Mutating a nanobody against a fungal thioredoxin

The starting design was a 126-residue nanobody that sat with its CDR3 loop against thioredoxin from Conidiobolus coronatus. Nothing was tested at the bench: the structures and all effects on binding were predicted by a model.

Target sequence: MIHEVTSEKEFNQTLQENETVIYDFSAEWCGPCRYIEPVVMELSEAYTDVKVYKLDVDKVSSVAESQRIRAMPTLKLYKNGQPVHEVIGPDQKAIENLFHN

Starting nanobody: QVQLQESGGGLVQAGGSLRLSCAASGNTFGINVMGWYRQAPGKERELVASITSEGDTVYADSVKGRFTISRDNAKNTVYLQMNSLKPEDTAVYYCAATRLYLTRAAWADPDLYDYWGQGTQVTVSS

The two are predicted to dock like this:
Amino acid sequence: MIHEVTSEKEFNQTLQENETVIYDFSAEWCGPCRYIEPVVMELSEAYTDVKVYKLDVDKVSSVAESQRIRAMPTLKLYKNGQPVHEVIGPDQKAIENLFHN
Amino acid sequence: QVQLQESGGGLVQAGGSLRLSCAASGNTFGINVMGWYRQAPGKERELVASITSEGDTVYADSVKGRFTISRDNAKNTVYLQMNSLKPEDTAVYYCAATRLYLTRAAWADPDLYDYWGQGTQVTVSS
């Protein structure tokens, strides 16, 4: 199960605590977000060096703004607290490739 | 590729009504947001209304209560019912579409729409 981050403080802490992080930025009303959720879960279990979190852009709008999230789902890869790659939209192959990097 | 074809524009007196249609053709799978922008002479293109495949809508403040956007997913067609038209509604109206599922903050950014129609003129005489 992917842990949902519910505050800006927690968001910053996850990036400080983990070398490689992927965030799934989504909303409850986003059908495409629900469509890719099982794929992201499966990948998070296969790539144990990558910590995977999710964040609701409506519940934590300050993080959605600071991370410039404009479409959903957006998966962003962070290494040592810095954004290095992202996938916008429910492209399963691109999402799989994100975990490989 | 996706092609968007607008229809329904024309000349109307103030207080009148028009209904615009925009049909999408080509590779339409996965188009999530469709909508209408307008551009008056000398002005920037601005959002009028947008609608998702699930029926969520956004309207510009200037048209709320007067315009209604609707969508027929089976026909890949979006409609704009324009009532109580004013001379300031005079513009070229463009249909736009994207495969992105936009956040609410992003609906008014034309750079996020991938597909555009050629436009239809709406002229509202006083």

Residues are numbered sequentially along each chain, without an antibody numbering scheme. The binder's Tyr101 lay against target Trp29, Cys30, Pro32 and Met72, pairing its backbone with that of Met72. Binder Thr103 touched target Ile69, Arg70 and Met72 and hydrogen-bonded to the Arg70 backbone. Around them, binder Leu100 met target Ala71, and binder Arg104 met target Trp29. The binder's Ala106 and Leu112 rested on target Arg70, with which binder Asp109 formed a salt bridge.

Every mutation was in the binder. Each mutant was made from and compared with the template, the best design so far, and was discarded unless it surpassed it.

The p.Tyr101Ile, p.Thr103Gln mutant was predicted to bind much less tightly than the template. It could not be placed reliably, so its new contacts were unknown. Isoleucine lacks the flat ring that had lain against target Trp29 and Pro32, and glutamine is longer than the threonine beside target Met72. Either change could have disturbed the neighboring backbone hydrogen bonds.

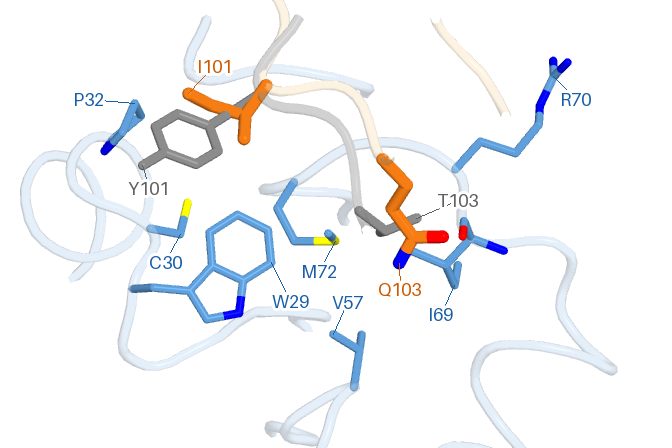
The p.Tyr101Ile and p.Thr103Gln mutations near target Trp29, Pro32, Arg70 and Met72, with old side chains gray, new ones orange and target residues blue. The close-ups each come from a single predicted structure, whose polar contacts are dashed; the text counts only contacts that most of the models share.

With p.Glu54Asp and p.Thr98Val, predicted binding went down. Binder Glu54, in CDR2, had only grazed target Trp29 and Gly31, while Thr98, in CDR3, had no lasting contact. The mutations shortened an acid and replaced a hydroxyl with a methyl group. No dependable pose emerged, and the sparse original contacts did not explain the loss.

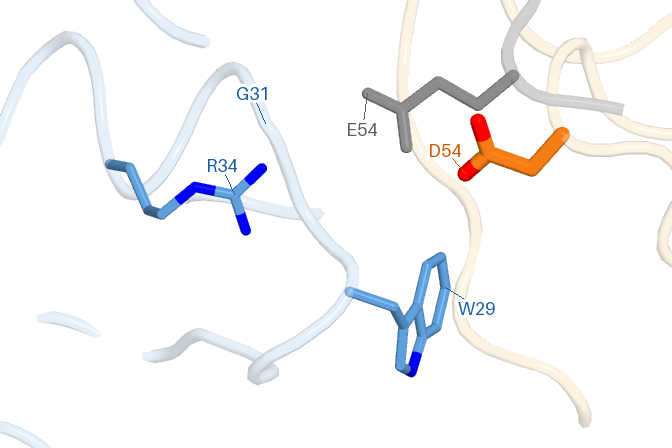
The p.Glu54Asp mutation beside target Trp29, Gly31 and Arg34.

The modelled affinity of the p.Tyr101Phe, p.Leu112Tyr mutant was lower than the template's, and its placement was uncertain. Phenylalanine kept the ring that had covered target Pro32 but lacked the hydroxyl, while tyrosine brought a larger, stiffer group where leucine had met target Arg70. Lost polarity or added bulk might have been responsible.

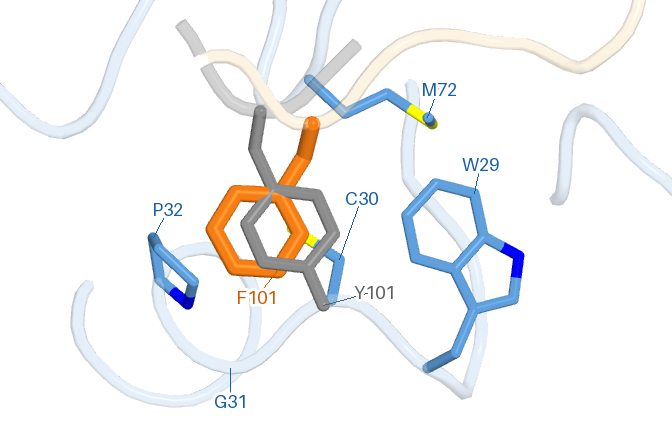
The p.Tyr101Phe mutation among target Trp29, Cys30, Gly31, Pro32 and Met72.

Together, p.Val33Ile and p.Leu100Pro made the nanobody a poorer predicted binder, with no settled pose. Binder Val33, in CDR1, had made no regular contact, whereas Leu100 had leaned on target Ala71. Proline restricts the backbone and removes an amide hydrogen, so it may have bent CDR3 just before the binder's Tyr101.

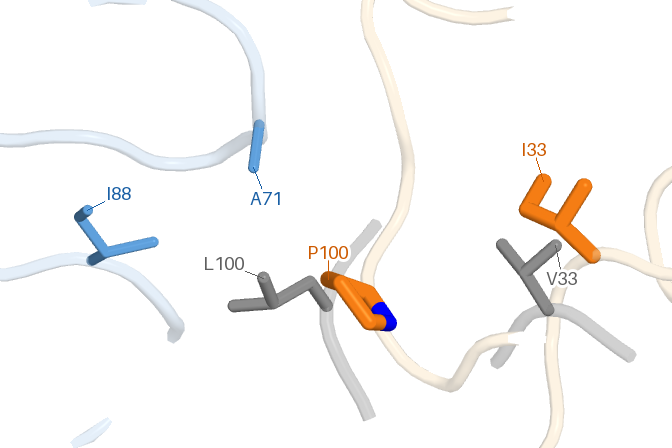
The p.Leu100Pro and p.Val33Ile mutations, shown with target Ala71 and Ile88.

The combination of p.Tyr101Trp, p.Asp109Tyr and p.Leu112Gly was computed to be unfavorable. Tryptophan enlarged the ring beside target Pro32 and Met72, while the other mutations removed a charge and a nonpolar side chain that had both engaged target Arg70. Poor ring fit or lost packing was plausible, but no trustworthy structure was available to check either.

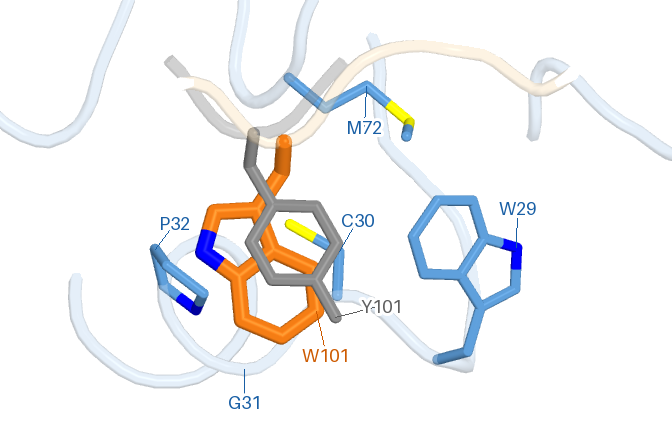
The p.Tyr101Trp mutation with target Trp29, Cys30, Pro32 and Met72.

The mutant carrying p.Leu100Met, p.Leu102Ile and p.Arg104Asn was expected to bind far more weakly, and its position was unresolved. The leucine replacements stayed hydrophobic, at one site touching target Ala71 and another merely skimming the target. Asparagine, however, is much shorter than the arginine that had reached target Trp29, and may have left that ring less covered.

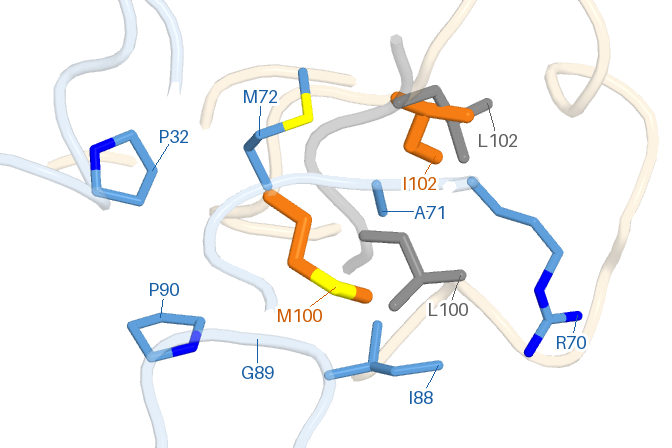
The p.Leu100Met and p.Leu102Ile mutations near target Pro32, Ala71, Met72 and Ile88.

When p.Thr103Glu, p.Arg104Met and p.Asp109Trp were applied, computed binding fell sharply and no clear pose remained. Glutamate put a charge where threonine had nestled against target Ile69 and Met72, a potentially costly place to shed water. The same mutant lost a cation beside target Trp29 and exchanged the acid at target Arg70 for a bulky ring, so no single cause could be identified.

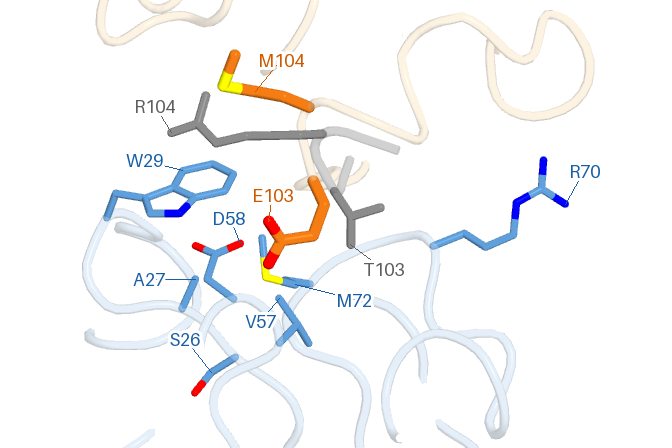
The p.Thr103Glu and p.Arg104Met mutations, overlaid on the template's pose, near target Trp29, Val57, Asp58 and Met72.

Predicted affinity was also far lower for p.Ala106Gln with p.Asp109Gln. Both original residues had met target Arg70, the alanine by packing and the aspartate through its charge. Glutamine is neutral and longer than either, and may have crowded the arginine, although the model offered no firm arrangement to confirm this.

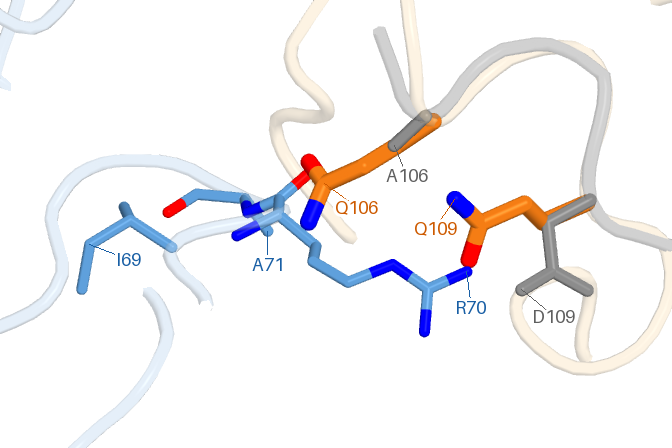
The p.Ala106Gln and p.Asp109Gln mutations, superimposed on the template's pose, beside target Ile69, Arg70 and Ala71.

Introducing p.Asp109Pro and p.Leu112Trp made the nanobody bind much worse in the prediction, leaving its orientation undefined. Again, both sites had faced target Arg70. Proline could have distorted the loop, and tryptophan could have been too broad for the space that leucine had filled.

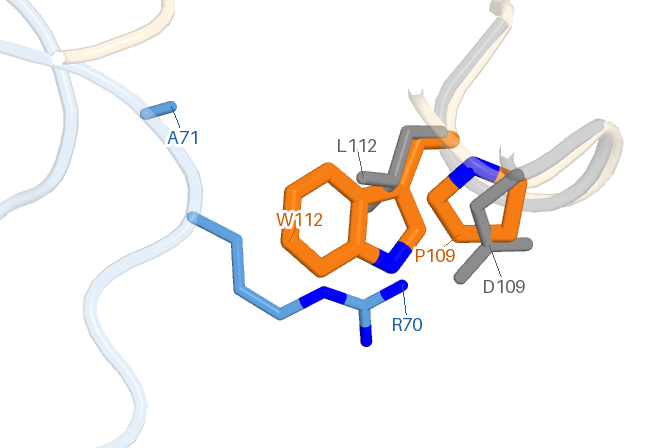
The p.Leu112Trp and p.Asp109Pro mutations, laid onto the template's pose, with target Arg70 and Ala71.

The pairing of p.Leu100Phe and p.Arg104Leu was strongly unfavorable in the model and yielded no reliable complex. It placed a rigid ring at the site touching target Ala71 and a short hydrocarbon at the site touching target Trp29. Arginine can lay its flat, charged tip against an aromatic ring, and leucine may have been a poor substitute.

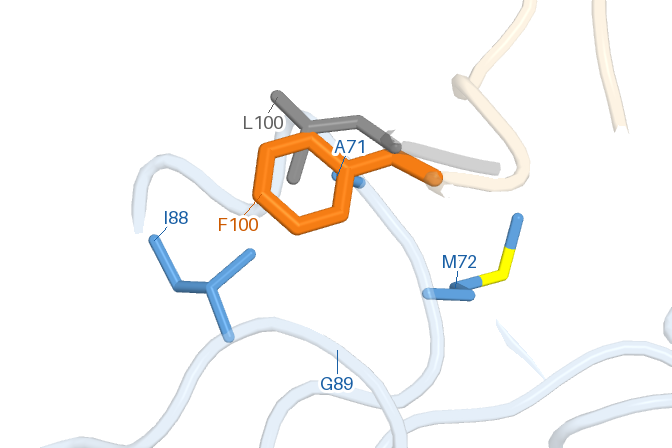
The p.Leu100Phe mutation near target Ala71, Met72, Ile88 and Gly89.

The p.Val33Ile, p.Tyr101Phe, p.Leu102Phe mutant was predicted to hold the target much less tightly, in no well-defined position. Of the three binder sites, only Tyr101 had made substantial contact, spanning target Trp29 to Met72. Losing its hydroxyl might have mattered, as might fitting a second ring next to it in the loop.

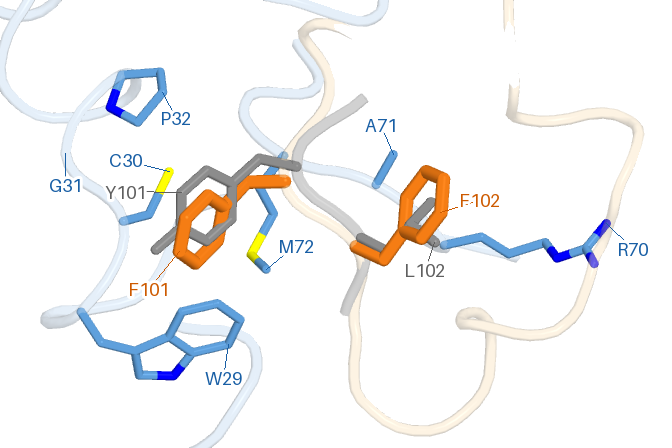
The p.Tyr101Phe and p.Leu102Phe mutations with target Trp29, Pro32, Arg70 and Met72.

With p.Arg104Leu and p.Leu112Ile in place, expected binding dropped steeply. The first again removed the arginine from target Trp29, and the second moved a branch closer to the backbone beside target Arg70. The pose was uncertain, but the recurrence of p.Arg104Leu in two poor mutants suggested that hydrophobicity alone did not satisfy that site.

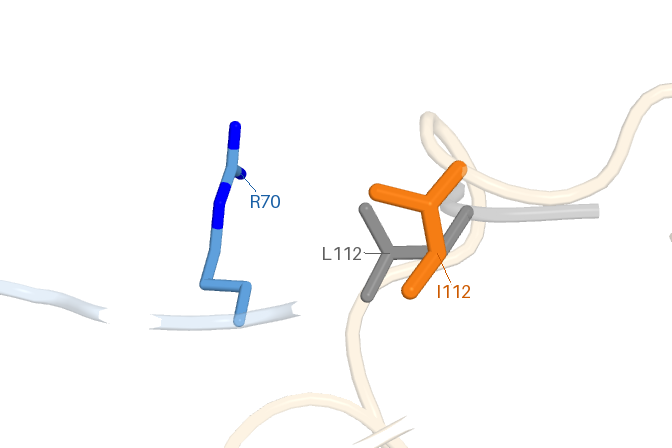
The p.Leu112Ile mutation beside target Arg70.

For p.Tyr101Phe, p.Ala106Ser and p.Leu112Phe together, modelled affinity was far below the template's, and no convincing pose was found. Both binder residues packed against target Arg70 had changed, one becoming polar and the other aromatic. Phenylalanine at binder position 101 had now featured repeatedly in weaker mutants, though never on its own.

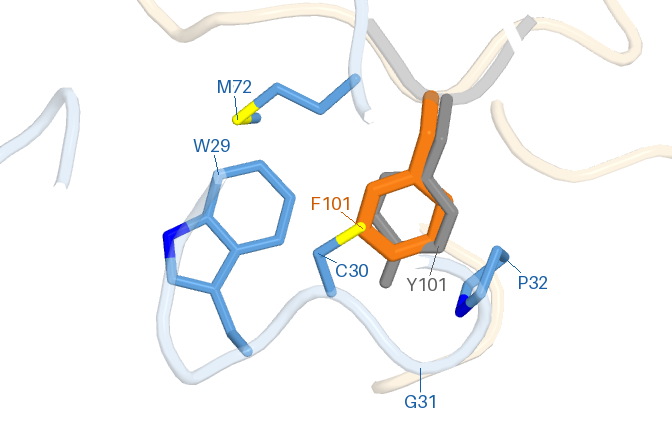
The p.Tyr101Phe mutation next to target Trp29, Gly31, Pro32 and Met72.

The mutations p.Thr103Gln, p.Arg104Lys and p.Ala106Leu made predicted binding much worse, and the new contacts could not be established. Lysine preserved the charge near target Trp29 but not arginine's flat tip. Glutamine and leucine both enlarged small residues that had rested on target Arg70, suggesting that this part of the interface had little spare room.

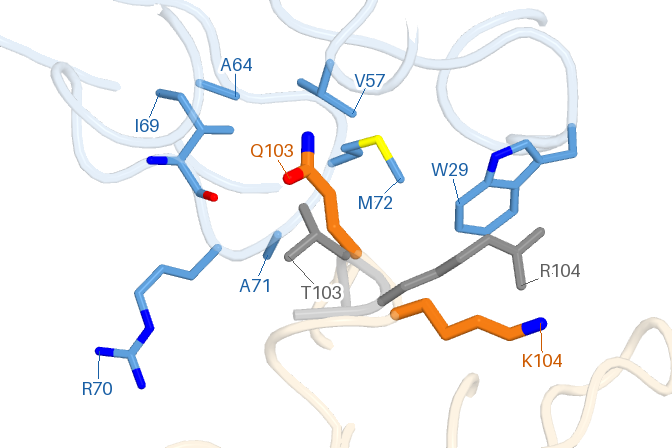
The p.Thr103Gln and p.Arg104Lys mutations, placed on the template's pose, near target Trp29, Val57, Ile69 and Arg70.

Combining p.Leu100Trp with p.Arg104Tyr was unfavorable for computed binding. Aromatic rings replaced the side chains that had touched target Ala71 and Trp29, and the complex could not be modelled with assurance. Tyrosine could in principle stack on tryptophan, but any such benefit apparently failed to offset the added bulk or lost charge.

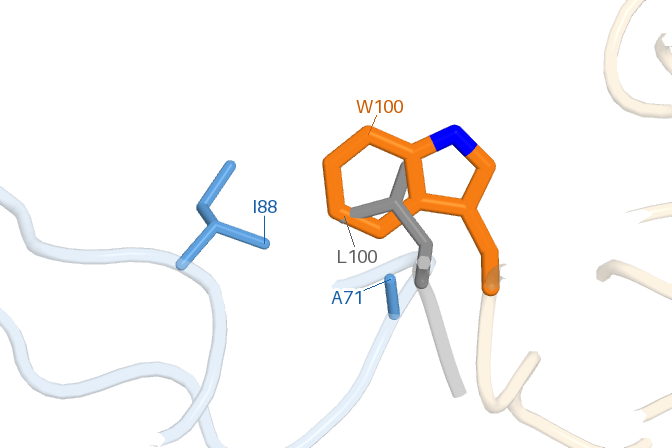
The p.Leu100Trp mutation near target Ala71 and Ile88.

The p.Glu54Asp, p.Asp109Thr mutant was predicted to bind more tightly and became the new template. Binder Asp54 only brushed target Trp29 and Gly31, as glutamate had. Thr109 gave up the salt bridge to target Arg70 and made no lasting contact, and binder Thr103 lost its side-chain hydrogen bond to the Arg70 backbone. Meanwhile, binder Trp107 came to rest on target Trp29, hinting at a useful adjustment of CDR3. The salt bridge was therefore dispensable here. Since p.Glu54Asp had also appeared in a weaker mutant, its effect could not be separated from its partner's.

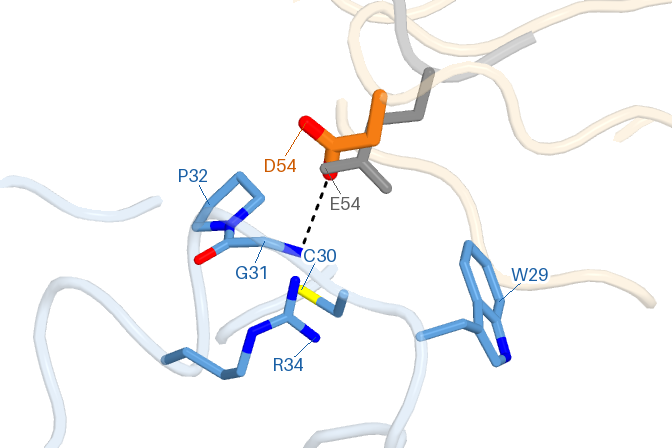
The p.Glu54Asp mutation with target Trp29, Gly31, Pro32 and Arg34.

When p.Val33Thr, p.Thr52Ile and p.Asp114Glu were added to this template, predicted binding went down markedly and the pose became unreliable. Binder Thr52, in CDR2, had only glanced off target Trp29, and the other two sites had no persistent contact. The contacts did not account for the result, which may have reflected changes within the nanobody's loops.

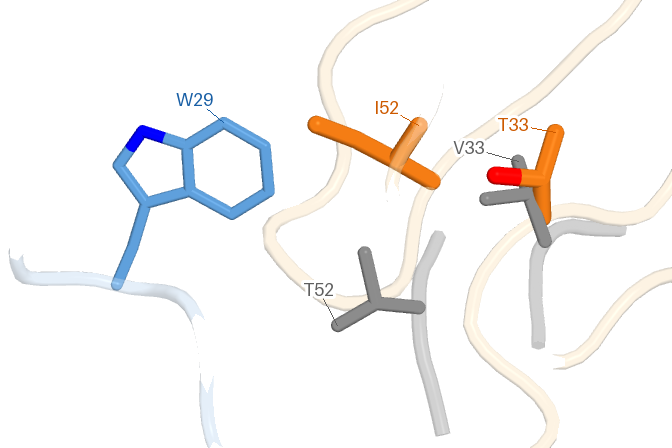
The p.Thr52Ile and p.Val33Thr mutations, shown with target Trp29.

The expected affinity of the p.Tyr101Ile, p.Ala106Trp mutant was far lower, with no secure placement. In this template, binder Tyr101 also hydrogen-bonded to the backbone of target Trp29. Isoleucine could supply neither the hydroxyl nor the ring, and tryptophan may have been too large for alanine's place against target Arg70.

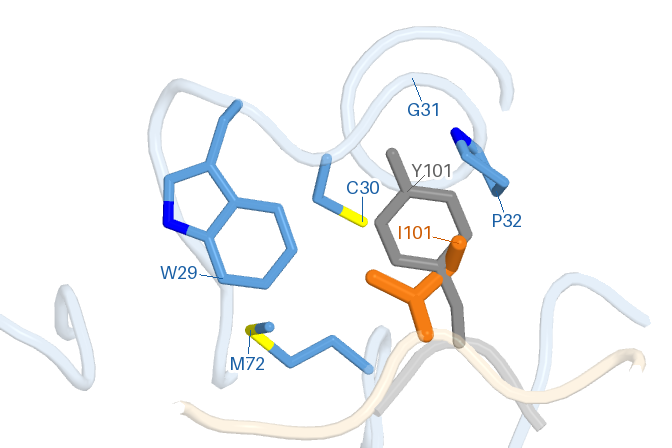
The p.Tyr101Ile mutation among target Trp29, Cys30, Gly31, Pro32 and Met72.

Together, p.Thr52Ile, p.Arg99Lys and p.Trp107Arg made the nanobody a far better predicted binder, and all three were carried forward. Binder Ile52 now packed against target Trp29, while Arg107 largely relinquished tryptophan's contact with that ring. Lys99, like the arginine before it, had no regular contact. Elsewhere, binder Asp56 reached target Trp29, binder Tyr101 hydrogen-bonded to the backbone of target Gly31, and binder Arg104 met target Asp58, while binder Leu100 left target Ala71. CDR2 seemed to have taken over some of the packing on Trp29. Isoleucine suits an aromatic face, but p.Thr52Ile had also occurred in a much weaker mutant, so the credit belonged to the combination.

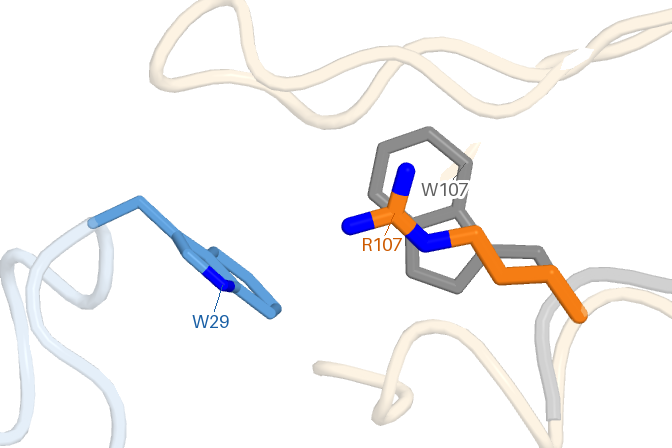
The p.Trp107Arg mutation beside target Trp29.

This mutant was the best design overall, with a confidently modelled interface and much stronger predicted binding than the start. It carried p.Thr52Ile, p.Glu54Asp, p.Arg99Lys, p.Trp107Arg and p.Asp109Thr.

Final nanobody: QVQLQESGGGLVQAGGSLRLSCAASGNTFGINVMGWYRQAPGKERELVASIISDGDTVYADSVKGRFTISRDNAKNTVYLQMNSLKPEDTAVYYCAATKLYLTRAARATPDLYDYWGQGTQVTVSS

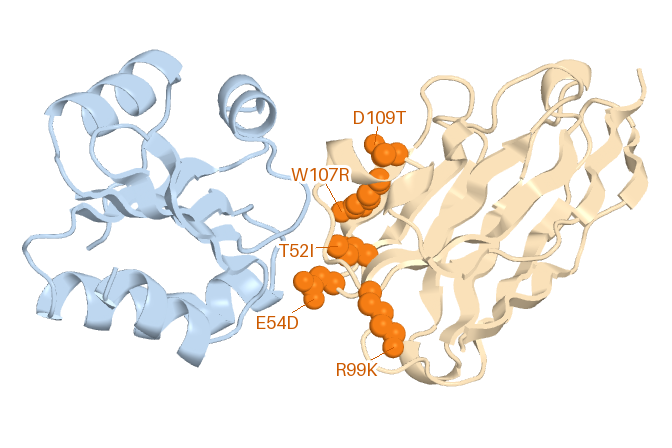
The final complex, with the target pale blue, the binder pale orange and side chains that differ from the start as orange spheres.

The predictions favored a binder that surrounded the target's Trp29 and paired its backbone with the loop bearing target Arg70 and Met72. At binder position 101 they favored tyrosine, whose ring lay against target Trp29, Cys30, Pro32 and Met72 and whose hydroxyl could reach the Gly31 backbone. Position 103 suited a compact threonine against target Val57, Ile69, Arg70 and Met72. Position 104 suited arginine, which packed on target Trp29 and, in the final model, formed a salt bridge with target Asp58. A small Ala106 and an aliphatic Leu112 in the binder cradled target Arg70. From CDR2, Ile52 and Asp56 added packing on target Trp29, and Asp54 hydrogen-bonded to the backbone of target Gly31.

The predictions argued against replacing binder Tyr101 or Arg104, enlarging Thr103 or Ala106, or putting rings or proline at positions 100, 109 and 112, while a salt bridge to target Arg70 appeared optional. Because every mutant carried several mutations, these preferences were inferred from combinations. The favored ones left the central CDR3 contact residues intact and changed their surroundings.